Tuning an antibody Fv against a DUF952 protein

The starting design is an antibody Fv of 231 residues, modelled with loops from both chains resting on a DUF952 domain-containing protein from Balneolaceae.

Starting design: VH: EVQLVQSGAEVKKPGSSVKVSCKASGGIFSSDSFSWVRQAPGQGLEWMGVITLLFDLTNYAQKFQGRVTITADESTSTAYMELSSLRSEDTAVYYCARARRISSGLLSWGQGTLVTVSS VL: NFMLTQPHSVSESPGKTVTISCTRSSGKIGHFSVQWYQQRPGSAPTTVIYENNKRPSGVPDRFSGSIDSSSNSASLTISGLKTEDEADYYCQSYDIFLETSVFGGGTKLTVL

Target: MIRKLLEIDLLFTLIRKEDWKAFSESGIFEPDSLEEQGYIQCFLGSQIQEAANSFFSKENDLLLIVIDPLRLQVPIKHEKEGDQTYPNVYGSFSIDAIIDRIVLRKGKKGDFSVKVKHFD

Folding the sequences together gives this model.
């Protein structure tokens, strides 16, 4: 029970490594997707690997952004896209809500391999 | 409050291996990162590597790549560091330390484990 | 990789203020968080500053941290010095793109 709450408490999103510099300098996380579509597409831990390989298949490296949703002051909407429901964040937010950043790399097979451990 | 308790001091011969344990209590073990930092006599702190348990990912300092292995056992809330092919220069106090985030800081430190490498 | 350079030693009188610098050799110091650790003789390190300027619970507010982009350095400032502040101090930063952590060489603070 307690470990299940930890997984529910985290959100994830993916950016190109070079995009972090601007956010680090401004202190505000506002990727281009926010301006382009009005929200930041985020993922649950179980969705990260498929999202990396589906939405970012042409990238060799990615930066996985780990978000504490309790530090967000903008709406989170769970919205269906295809067969998946994604937690979409409706606004920019302070990088203080980002509790970690992890570099993801493609392996020799050409795909990203990442698993977030479950505690249920 | 998270507490880290390490295994006891060890005396090793050159060429052998040592495995130091670090048992965590309090807090949530599997959501944090655990770093290993050593300190040779009269010297400063030297980072060896980290395990990030949420993703089961390890990163090692280049100096130790190929000689160090960092692991964790979630069932016992214990992190481990194994250093192989020991030399006299590896004589040091070995610390484990826990961070909420890999990039933010080491907020809890173990008491240290003295490893002495002598013939 | 990069280096973090600290002065070998600093000294100051009780009640005064001391500042310990930590200069990054390559890359910008402001891109990644800087931490500060205190180590008394014979003891494990303890954390006095994390994420540039935040204090863990129990660390007095006379400890403060700052970043100076123009000199590519971080600073630990200790005001109202007490004899119990006499220790070694290390800065540290983790570079997520290099996937490595670096400690500074350490600074011995003497309170005279």
């Amino acid at each position: 029970m307690i470990r299940k709450l930890l997984e529910i408490d985290l959100l994830f999103t993916l950016i190109r490594k070079e995009d972090w510099k601007a956010f680090s300098e401004s202190g505000i996380f506002e990727p281009d997707s926010l301006e382009e579509q009005g929200y930041i597409q985020c993922f649950l831990g179980s969705q990260i690997q498929e999202a990396a390989n589906s939405f970012f298949s042409k990238e060799n490296d990615l930066l996985l952004i780990v978000i504490d949703p309790l530090r967000l002051q903008v709406p989170i909407k769970h919205e269906k896209e295809g067969d998946q429901t994604y937690p979409n964040v409706y606004g920019s937010f302070s990088i203080d809500a980002i509790i970690d950043r992890i570099v993801l790399r493609k392996g020799k097979k050409g795909d990203f391999s990442v698993k977030v451990k479950h505690f249920d | 409050e998270v507490q880290l308790v390490q295994s006891g001091a060890e005396v090793k011969k050159p060429g052998s291996s040592v495995k130091v344990s670090c048992k965590a209590s309090g807090g949530i073990f599997s959501s944090d990162s655990f770093s290993w930092v050593r300190q040779a006599p009269g010297q400063g702190l030297e980072w060896m590597g980290v395990i990030t348990l949420l993703f089961d990912l390890t990163n090692y300092a280049q100096k130790f790549q190929g000689r160090v292995t960092i692991t964790a056992d979630e069932s016992t809330s214990t992190a481990y560091m194994e250093l192989s092919s020991l030399r006299s220069e590896d004589t040091a106090v070995y610390y484990c330390a826990r961070a909420r985030r890999i990039s933010s800081g080491l907020l809890s430190w173990g008491q240290g484990t003295l490893v002495t490498v002598s013939s | 990789n990069f280096m973090l350079t600290q002065p070998h030693s600093v000294s100051e009188s009780p009640g005064k203020t001391v500042t310990i610098s930590c200069t990054r050799s390559s890359g910008k110091i402001g891109h990644f968080s800087v931490q500060w650790y205190q180590q008394r003789p014979g003891s494990a390190p303890t954390t006095v500053i994390y994420e540039n300027n935040k204090r863990p619970s129990g660390v007095p507010d006379r400890f403060s941290g700052s970043i100076d982009s123009s000199s590519n350095s971080a600073s630990l400032t200790i005001s109202g010095l007490k004899t119990e502040d006499e220790a070694d101090y290390y800065c540290q930063s983790y570079d997520i793109f290099l996937e490595t952590s670096v400690f500074g060489g350490g600074t011995k603070l003497t309170v005279l």

Numbering runs sequentially along each chain, and binder residues are marked heavy or light. In CDR-H2, heavy Phe55 sits in a hydrophobic patch formed by target Phe12, Leu64, Val66, Ile102, Val114 and Val116. CDR-H3 meets a target strand at Ile99 and Asp100. The light chain reaches the target helix bearing Lys17, Trp20 and Lys21, and light Glu99 forms a salt bridge with target Arg105.

All structures and binding outcomes here are computed, and none has been checked by measurement. Each round changes the running best, initially the starting design, and is compared with it.

1. Light H31E replaces a CDR-L1 histidine that rests against target Lys21. Does it favor or disfavor binding? Prediction: It favors binding and is carried forward. The glutamate makes no lasting contact, while heavy Leu54 gains target Phe119 and light Ile96 leaves target Leu63. A negative charge near the lysine may help, but the contacts give no clear explanation.

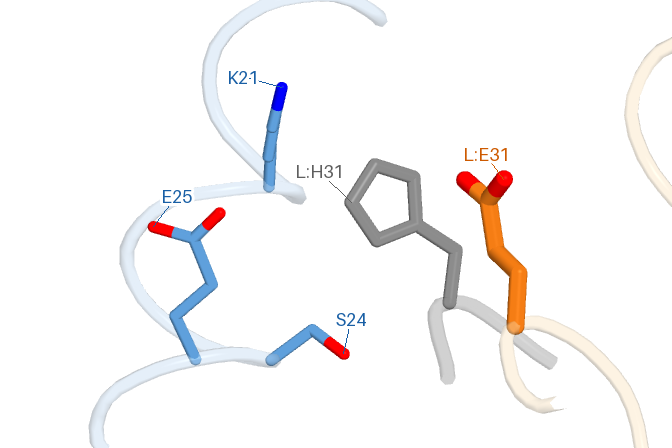
Light H31E near target Lys21, Ser24 and Glu25, with the old side chain gray, the new one orange and target residues blue. In every panel, a dashed line is a polar contact in that particular model; the text follows the consensus of the predictions, so the two can differ.

2. Heavy I28T + R101Y changes a CDR-H1 isoleucine touching target Ile2 and Arg3, and a CDR-H3 arginine that lies on target Ile99 and Asp100 and hydrogen-bonds to the former's backbone. True or false: the pair favors binding over the running best. Prediction: False; binding is about the same, and neither change is kept. The threonine loses its contacts, and the tyrosine keeps the packing without the hydrogen bond. The lost interactions may be minor, or the effects may cancel.

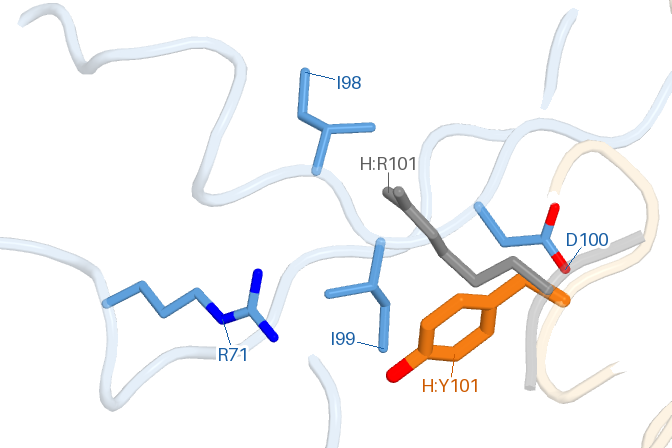
Heavy R101Y beside target Arg71, Ile98, Ile99 and Asp100.

3. Light I96V shortens a CDR-L3 residue lying against target Arg101. True or false: this strengthens binding. Prediction: True, binding improves, and the valine stays. It holds the same contact, and light Phe32 now reaches that arginine too. Removing a methyl group may let the neighboring loops settle closer.

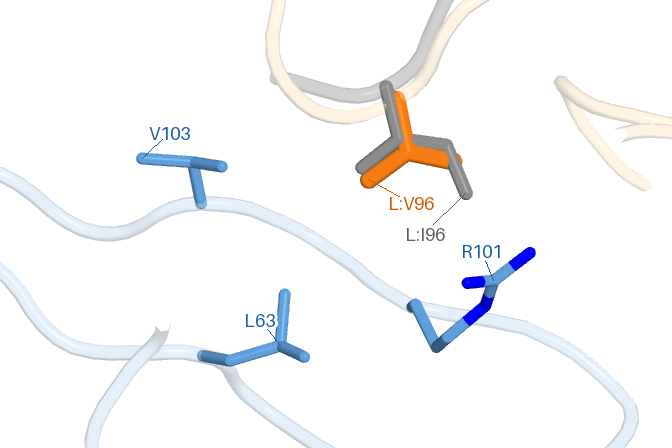
Light I96V with target Leu63, Arg101 and Val103.

4. Heavy I28T + R101G + I102T changes three residues. Heavy Ile28 now has no stable contact, and heavy Ile102 only grazes target Asp100 and Ile102. Heavy Arg101 holds target Ile99 and Asp100 but sits near the like charge of target Arg71. Is binding favored or disfavored? Prediction: It is strongly favored, and all three changes join the running best. Heavy Thr102 hydrogen-bonds to target Asp100 through both backbone and side chain, while heavy Gly101 and Thr28 make little or no contact. Heavy Arg100 gains a salt bridge with target Asp68, and heavy Leu54 reaches target Leu10 and Phe12, though some light-chain packing is lost. Less repulsion and better hydrogen bonding are plausible causes, but no single change can take the credit.

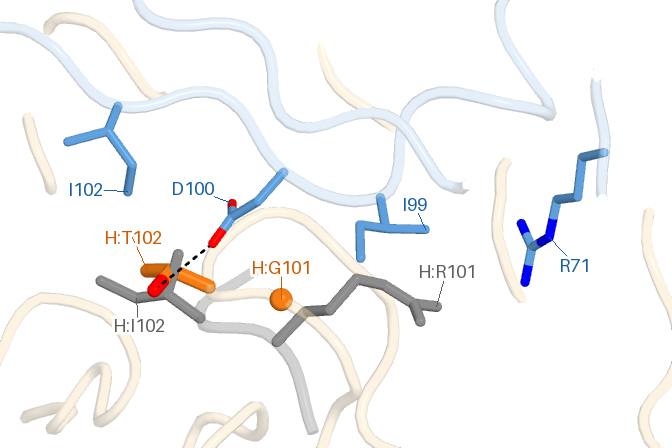
Heavy R101G + I102T with target Arg71, Ile99, Asp100 and Ile102.

5. Heavy S103L replaces a CDR-H3 serine that hydrogen-bonds to target Asp100 and Arg101. True or false: relative to the running best, this favors binding. Prediction: False; it strongly disfavors binding and is dropped. Leucine lies along target residues Ile98 to Arg101 without those bonds, and heavy Ser104 loses its bond to the backbone of target Ile99. Greasy contact seems a poor substitute for this polar network.

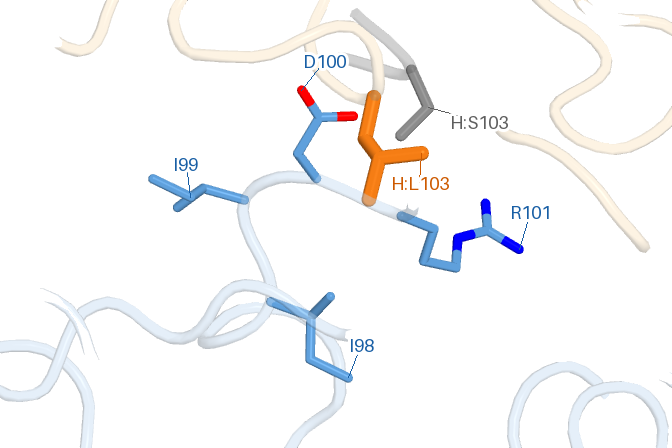
Heavy S103L against target Ile98, Ile99, Asp100 and Arg101.

6. Heavy T102G + light K28V removes the threonine bonded to target Asp100 and a CDR-L1 lysine that forms a salt bridge with target Glu25. True or false: the pair strengthens binding. Prediction: True, binding improves, and both are carried forward. Glycine keeps the backbone hydrogen bond, and valine just brushes target Lys21. The backbone may be what counts at heavy position 102, although the contacts do not explain the gain.

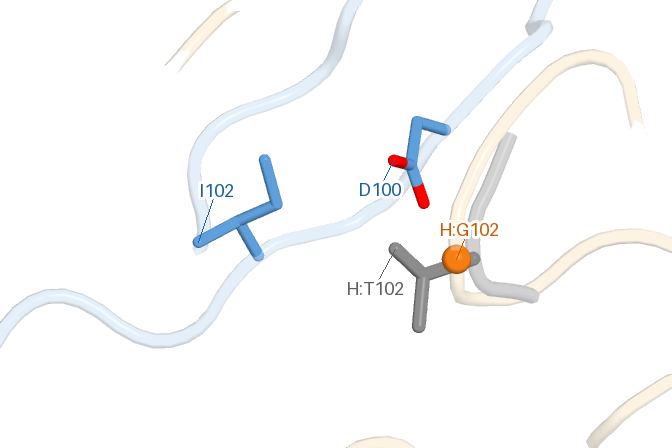
Heavy T102G beside target Asp100 and Ile102.

7. Heavy F55Y + D56G adds a hydroxyl to the ring in the hydrophobic patch and removes the adjacent aspartate, which leans on target Lys117. Does this favor or disfavor binding? Prediction: It strongly disfavors binding and is set aside. The binder shifts, and the tyrosine hydrogen-bonds to target Asp100 while leaving target Phe12, Leu64 and Val114. The glycine makes scant contact, and heavy Leu54 loses its packing. The patch probably accommodates a polar group poorly, though the glycine may share the blame.

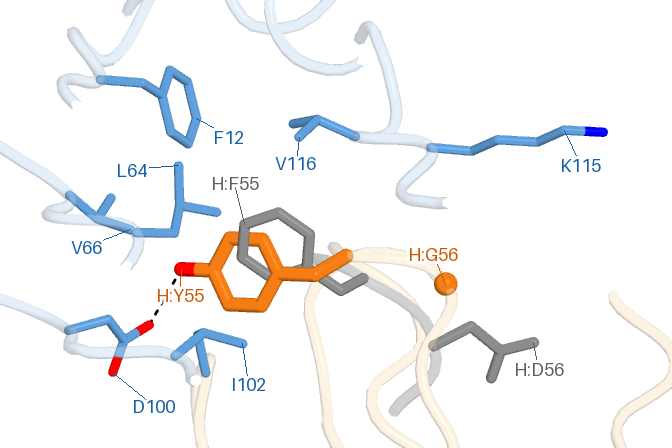
Heavy F55Y + D56G among target Phe12, Leu64, Val66, Asp100, Ile102, Lys115 and Val116.

8. Heavy F55L + S103L puts leucine in place of both the ring in the patch and the serine bonded to target Asp100 and Arg101. True or false: this favors binding over the running best. Prediction: False; binding is far weaker, so neither stays. Heavy Leu55 reaches only target Ile102 and Val116, and heavy Leu103 retains just a backbone bond to target Asp100. The patch looks underfilled, but heavy S103L alone could account for a large loss.

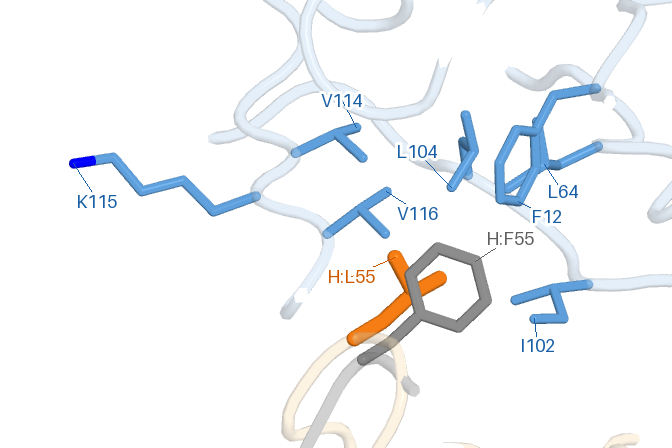
Heavy F55L with target Phe12, Leu64, Ile102, Val114 and Val116.

9. Heavy S103L + light E99G changes that same hydrogen-bonding serine and the CDR-L3 glutamate paired with target Arg105. True or false: this strengthens binding. Prediction: False; binding gets much weaker, and the running best stands. The leucine hardly meets target Asp100, and the salt bridge disappears, although light Phe97 gains a backbone bond to target Arg105. The broken serine network is again a likely cause, which leaves the glutamate's share unclear.

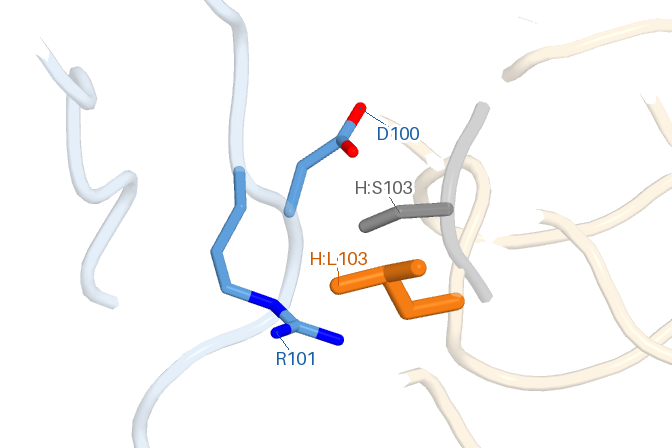
Heavy S103L beside target Asp100 and Arg101.

10. Heavy L54I + light E99S alters a CDR-H2 leucine nestled against target Leu10, Phe12 and Val116, along with the glutamate bridging to target Arg105. Is binding favored or disfavored? Prediction: It is disfavored, and the pair is dropped. Isoleucine preserves a backbone bond with target Lys117 but loses the packing, and serine finds no steady partner. Branching closer to the backbone may fit this surface less well, and the missing salt bridge may add to the cost.

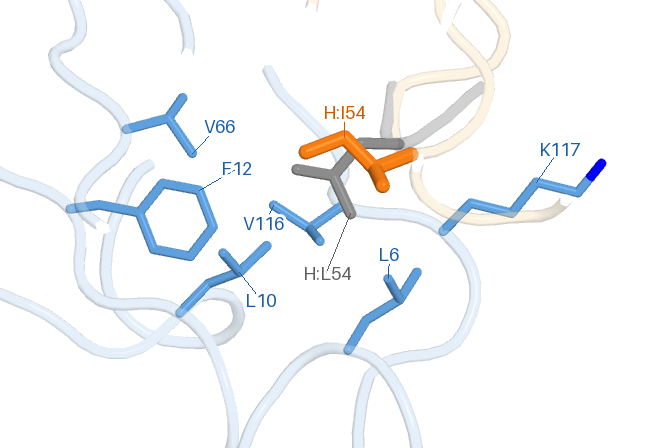
Heavy L54I near target Leu10, Phe12, Val116 and Lys117.

11. Heavy G102Y puts a large ring on the CDR-H3 residue whose backbone bonds to target Asp100. True or false: relative to the running best, this favors binding. Prediction: False; it strongly disfavors binding, and glycine stays. Tyrosine gives up that bond, instead touching target Ile98 and bonding to the backbones of target Ile95 and Ile99. Its bulk probably forces the loop out of its previous alignment with the strand.

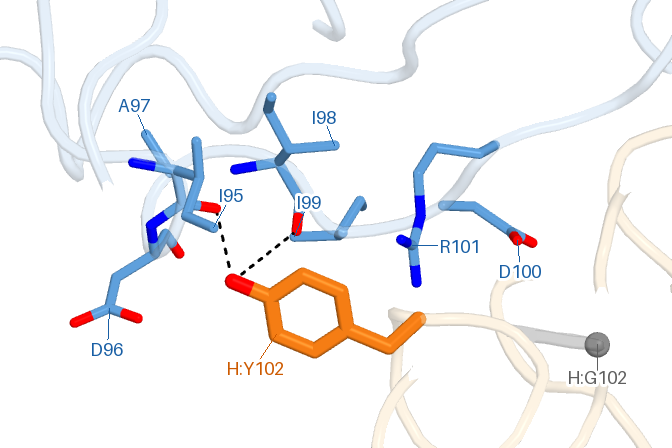
Heavy G102Y along target Ile95 to Arg101, with the old binder overlaid on the new pose.

12. Light F32V replaces a CDR-L1 ring that rests on target Trp20. True or false: this strengthens binding. Prediction: False; binding gets much weaker, and phenylalanine is retained. Valine makes no stable contact, light Glu31 loses its packing on the tryptophan, and the salt bridge from heavy Arg100 to target Asp68 breaks. The aromatic contact may help position the whole Fv.

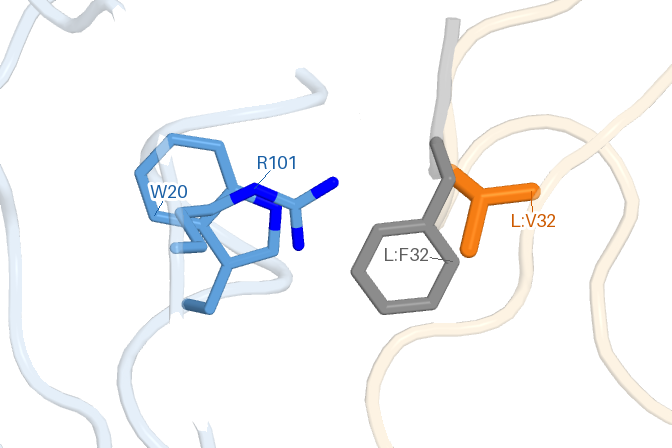
Light F32V with target Trp20 and Arg101.

13. Light F97W enlarges a CDR-L3 ring touching target Lys17 and Leu63. Does it favor or disfavor binding? Prediction: It does neither appreciably and is not adopted. Tryptophan keeps those contacts and adds target Trp20 and Val103. The site appears to have room for a larger ring without rewarding it.

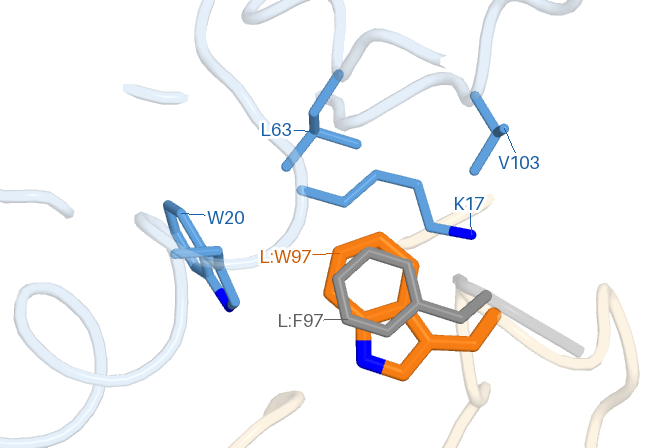
Light F97W among target Lys17, Trp20, Leu63 and Val103.

14. Heavy S30E + heavy R100S + light E31S spans three loops. Heavy Ser30 touches target Phe119, heavy Arg100 pairs with target Asp68 and lies on Ile99, and light Glu31 now rests against target Trp20 and Lys21. True or false: this set favors binding over the running best. Prediction: False; it disfavors binding and is discarded. Heavy Glu30 has no regular partner, heavy Ser100 only skims target Ile99, and light Ser31 keeps just a backbone bond to target Trp20. The lost salt bridge and packing may both contribute.

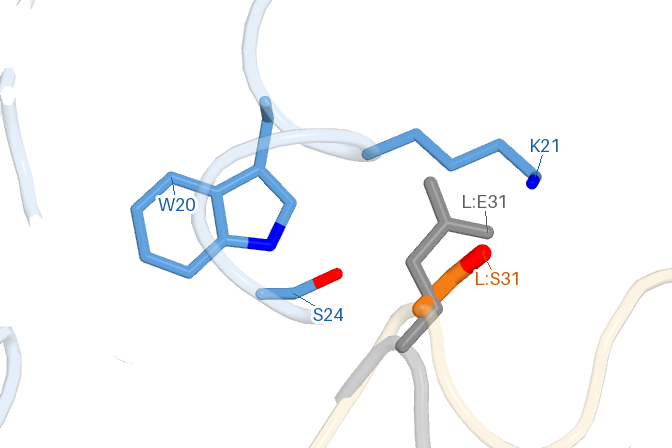
Light E31S beside target Trp20, Lys21 and Ser24.

15. Heavy L53H + F55S + D56G reworks CDR-H2, where the leucine grazes target Lys117, the phenylalanine fills the patch and the aspartate leans on that same lysine. True or false: this strengthens binding. Prediction: False; binding gets far weaker, and none is kept. Histidine stays marginal, serine only brushes target Lys115 and Val116, and glycine loses contact. Emptying the patch is the likeliest cause, though it is not tested alone.

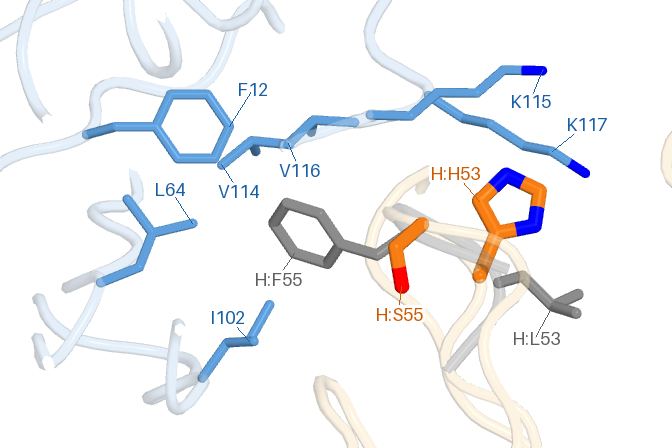
Heavy L53H + F55S with target Phe12, Leu64, Ile102 and Val114 to Lys117.

16. Heavy F55S + heavy R100K + light F32H changes the residues that meet the hydrophobic patch, target Asp68 and target Trp20, respectively. Is binding favored or disfavored? Prediction: It is strongly disfavored, and the running best holds. The binder moves, and all three new residues make only glancing contact. Lysine keeps the positive charge but not the salt bridge. Disturbing several anchors together probably unseats the Fv.

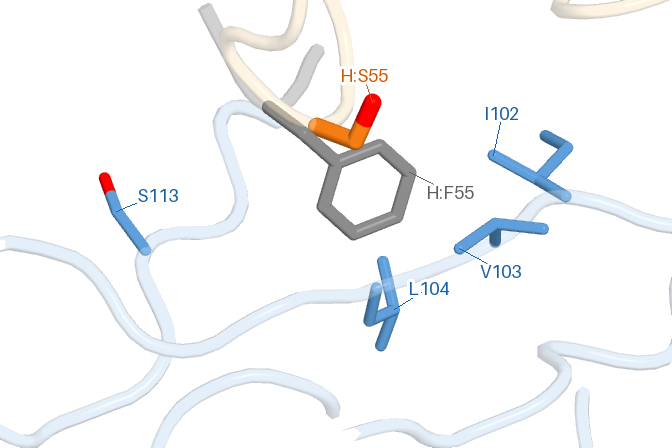
Heavy F55S near target Ile102, Val103, Leu104 and Ser113, with the old binder overlaid on the new pose.

17. Heavy T52F + heavy G102A + light E99G changes a CDR-H2 threonine just within reach of target Asp100, the glycine bonded to that aspartate, and the glutamate paired with target Arg105. True or false: this favors binding over the running best. Prediction: False; it strongly disfavors binding and is dropped. Phenylalanine meets target Ile102 and alanine keeps the backbone bond, but the salt bridge goes and heavy Ser103 loses its bonds to target Asp100. Added bulk may crowd the serine network.

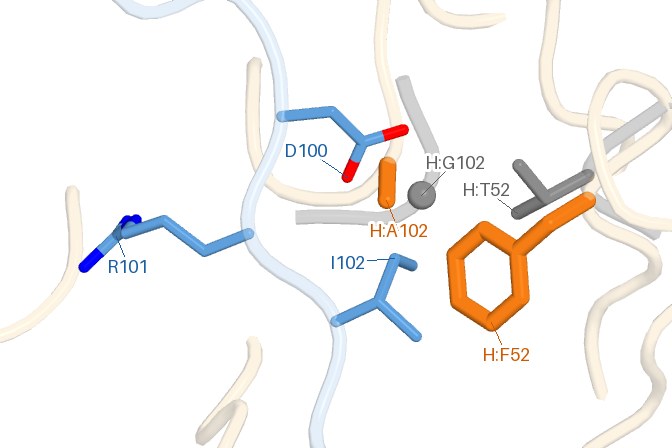
Heavy T52F + G102A beside target Asp100, Arg101 and Ile102.

The overall best is the design from round 6, predicted to bind far better than the start, with a confidently modelled interface. It carries heavy I28T + R101G + I102G and light K28V + H31E + I96V.

Final design: VH: EVQLVQSGAEVKKPGSSVKVSCKASGGTFSSDSFSWVRQAPGQGLEWMGVITLLFDLTNYAQKFQGRVTITADESTSTAYMELSSLRSEDTAVYYCARARGGSSGLLSWGQGTLVTVSS VL: NFMLTQPHSVSESPGKTVTISCTRSSGVIGEFSVQWYQQRPGSAPTTVIYENNKRPSGVPDRFSGSIDSSSNSASLTISGLKTEDEADYYCQSYDVFLETSVFGGGTKLTVL

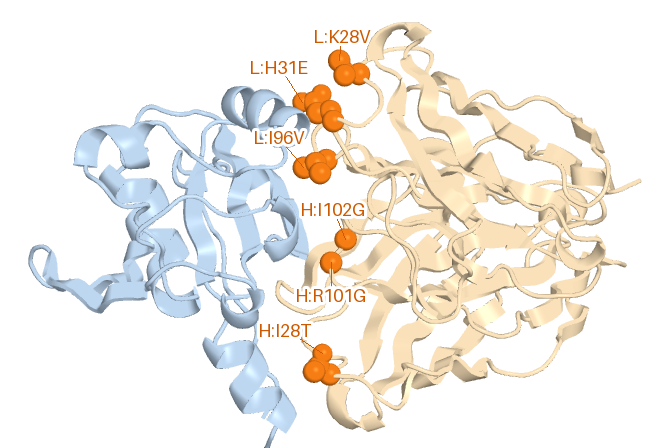
The whole final complex, with the target pale blue, the binder pale orange and side chains that differ from the start as orange spheres.

Against the target strand from Ile99 to Arg101, the predictions favor a compact loop rich in hydrogen bonds: glycine at heavy positions 101 and 102, followed by heavy Ser103 and Ser104. They also favor an aromatic ring, light Phe32, on target Trp20. Nearby, glutamate is preferred to histidine at light position 31 and valine to isoleucine at light position 96, while light position 97 accepts phenylalanine or tryptophan.

On the evidence of combined changes only, the predictions favor heavy Phe55 and Leu54 on the hydrophobic patch, and salt bridges from heavy Arg100 to target Asp68 and from light Glu99 to target Arg105. They argue against smaller or more polar residues in that patch and, most directly, against bulk at heavy positions 102 and 103 or loss of the ring at light position 32.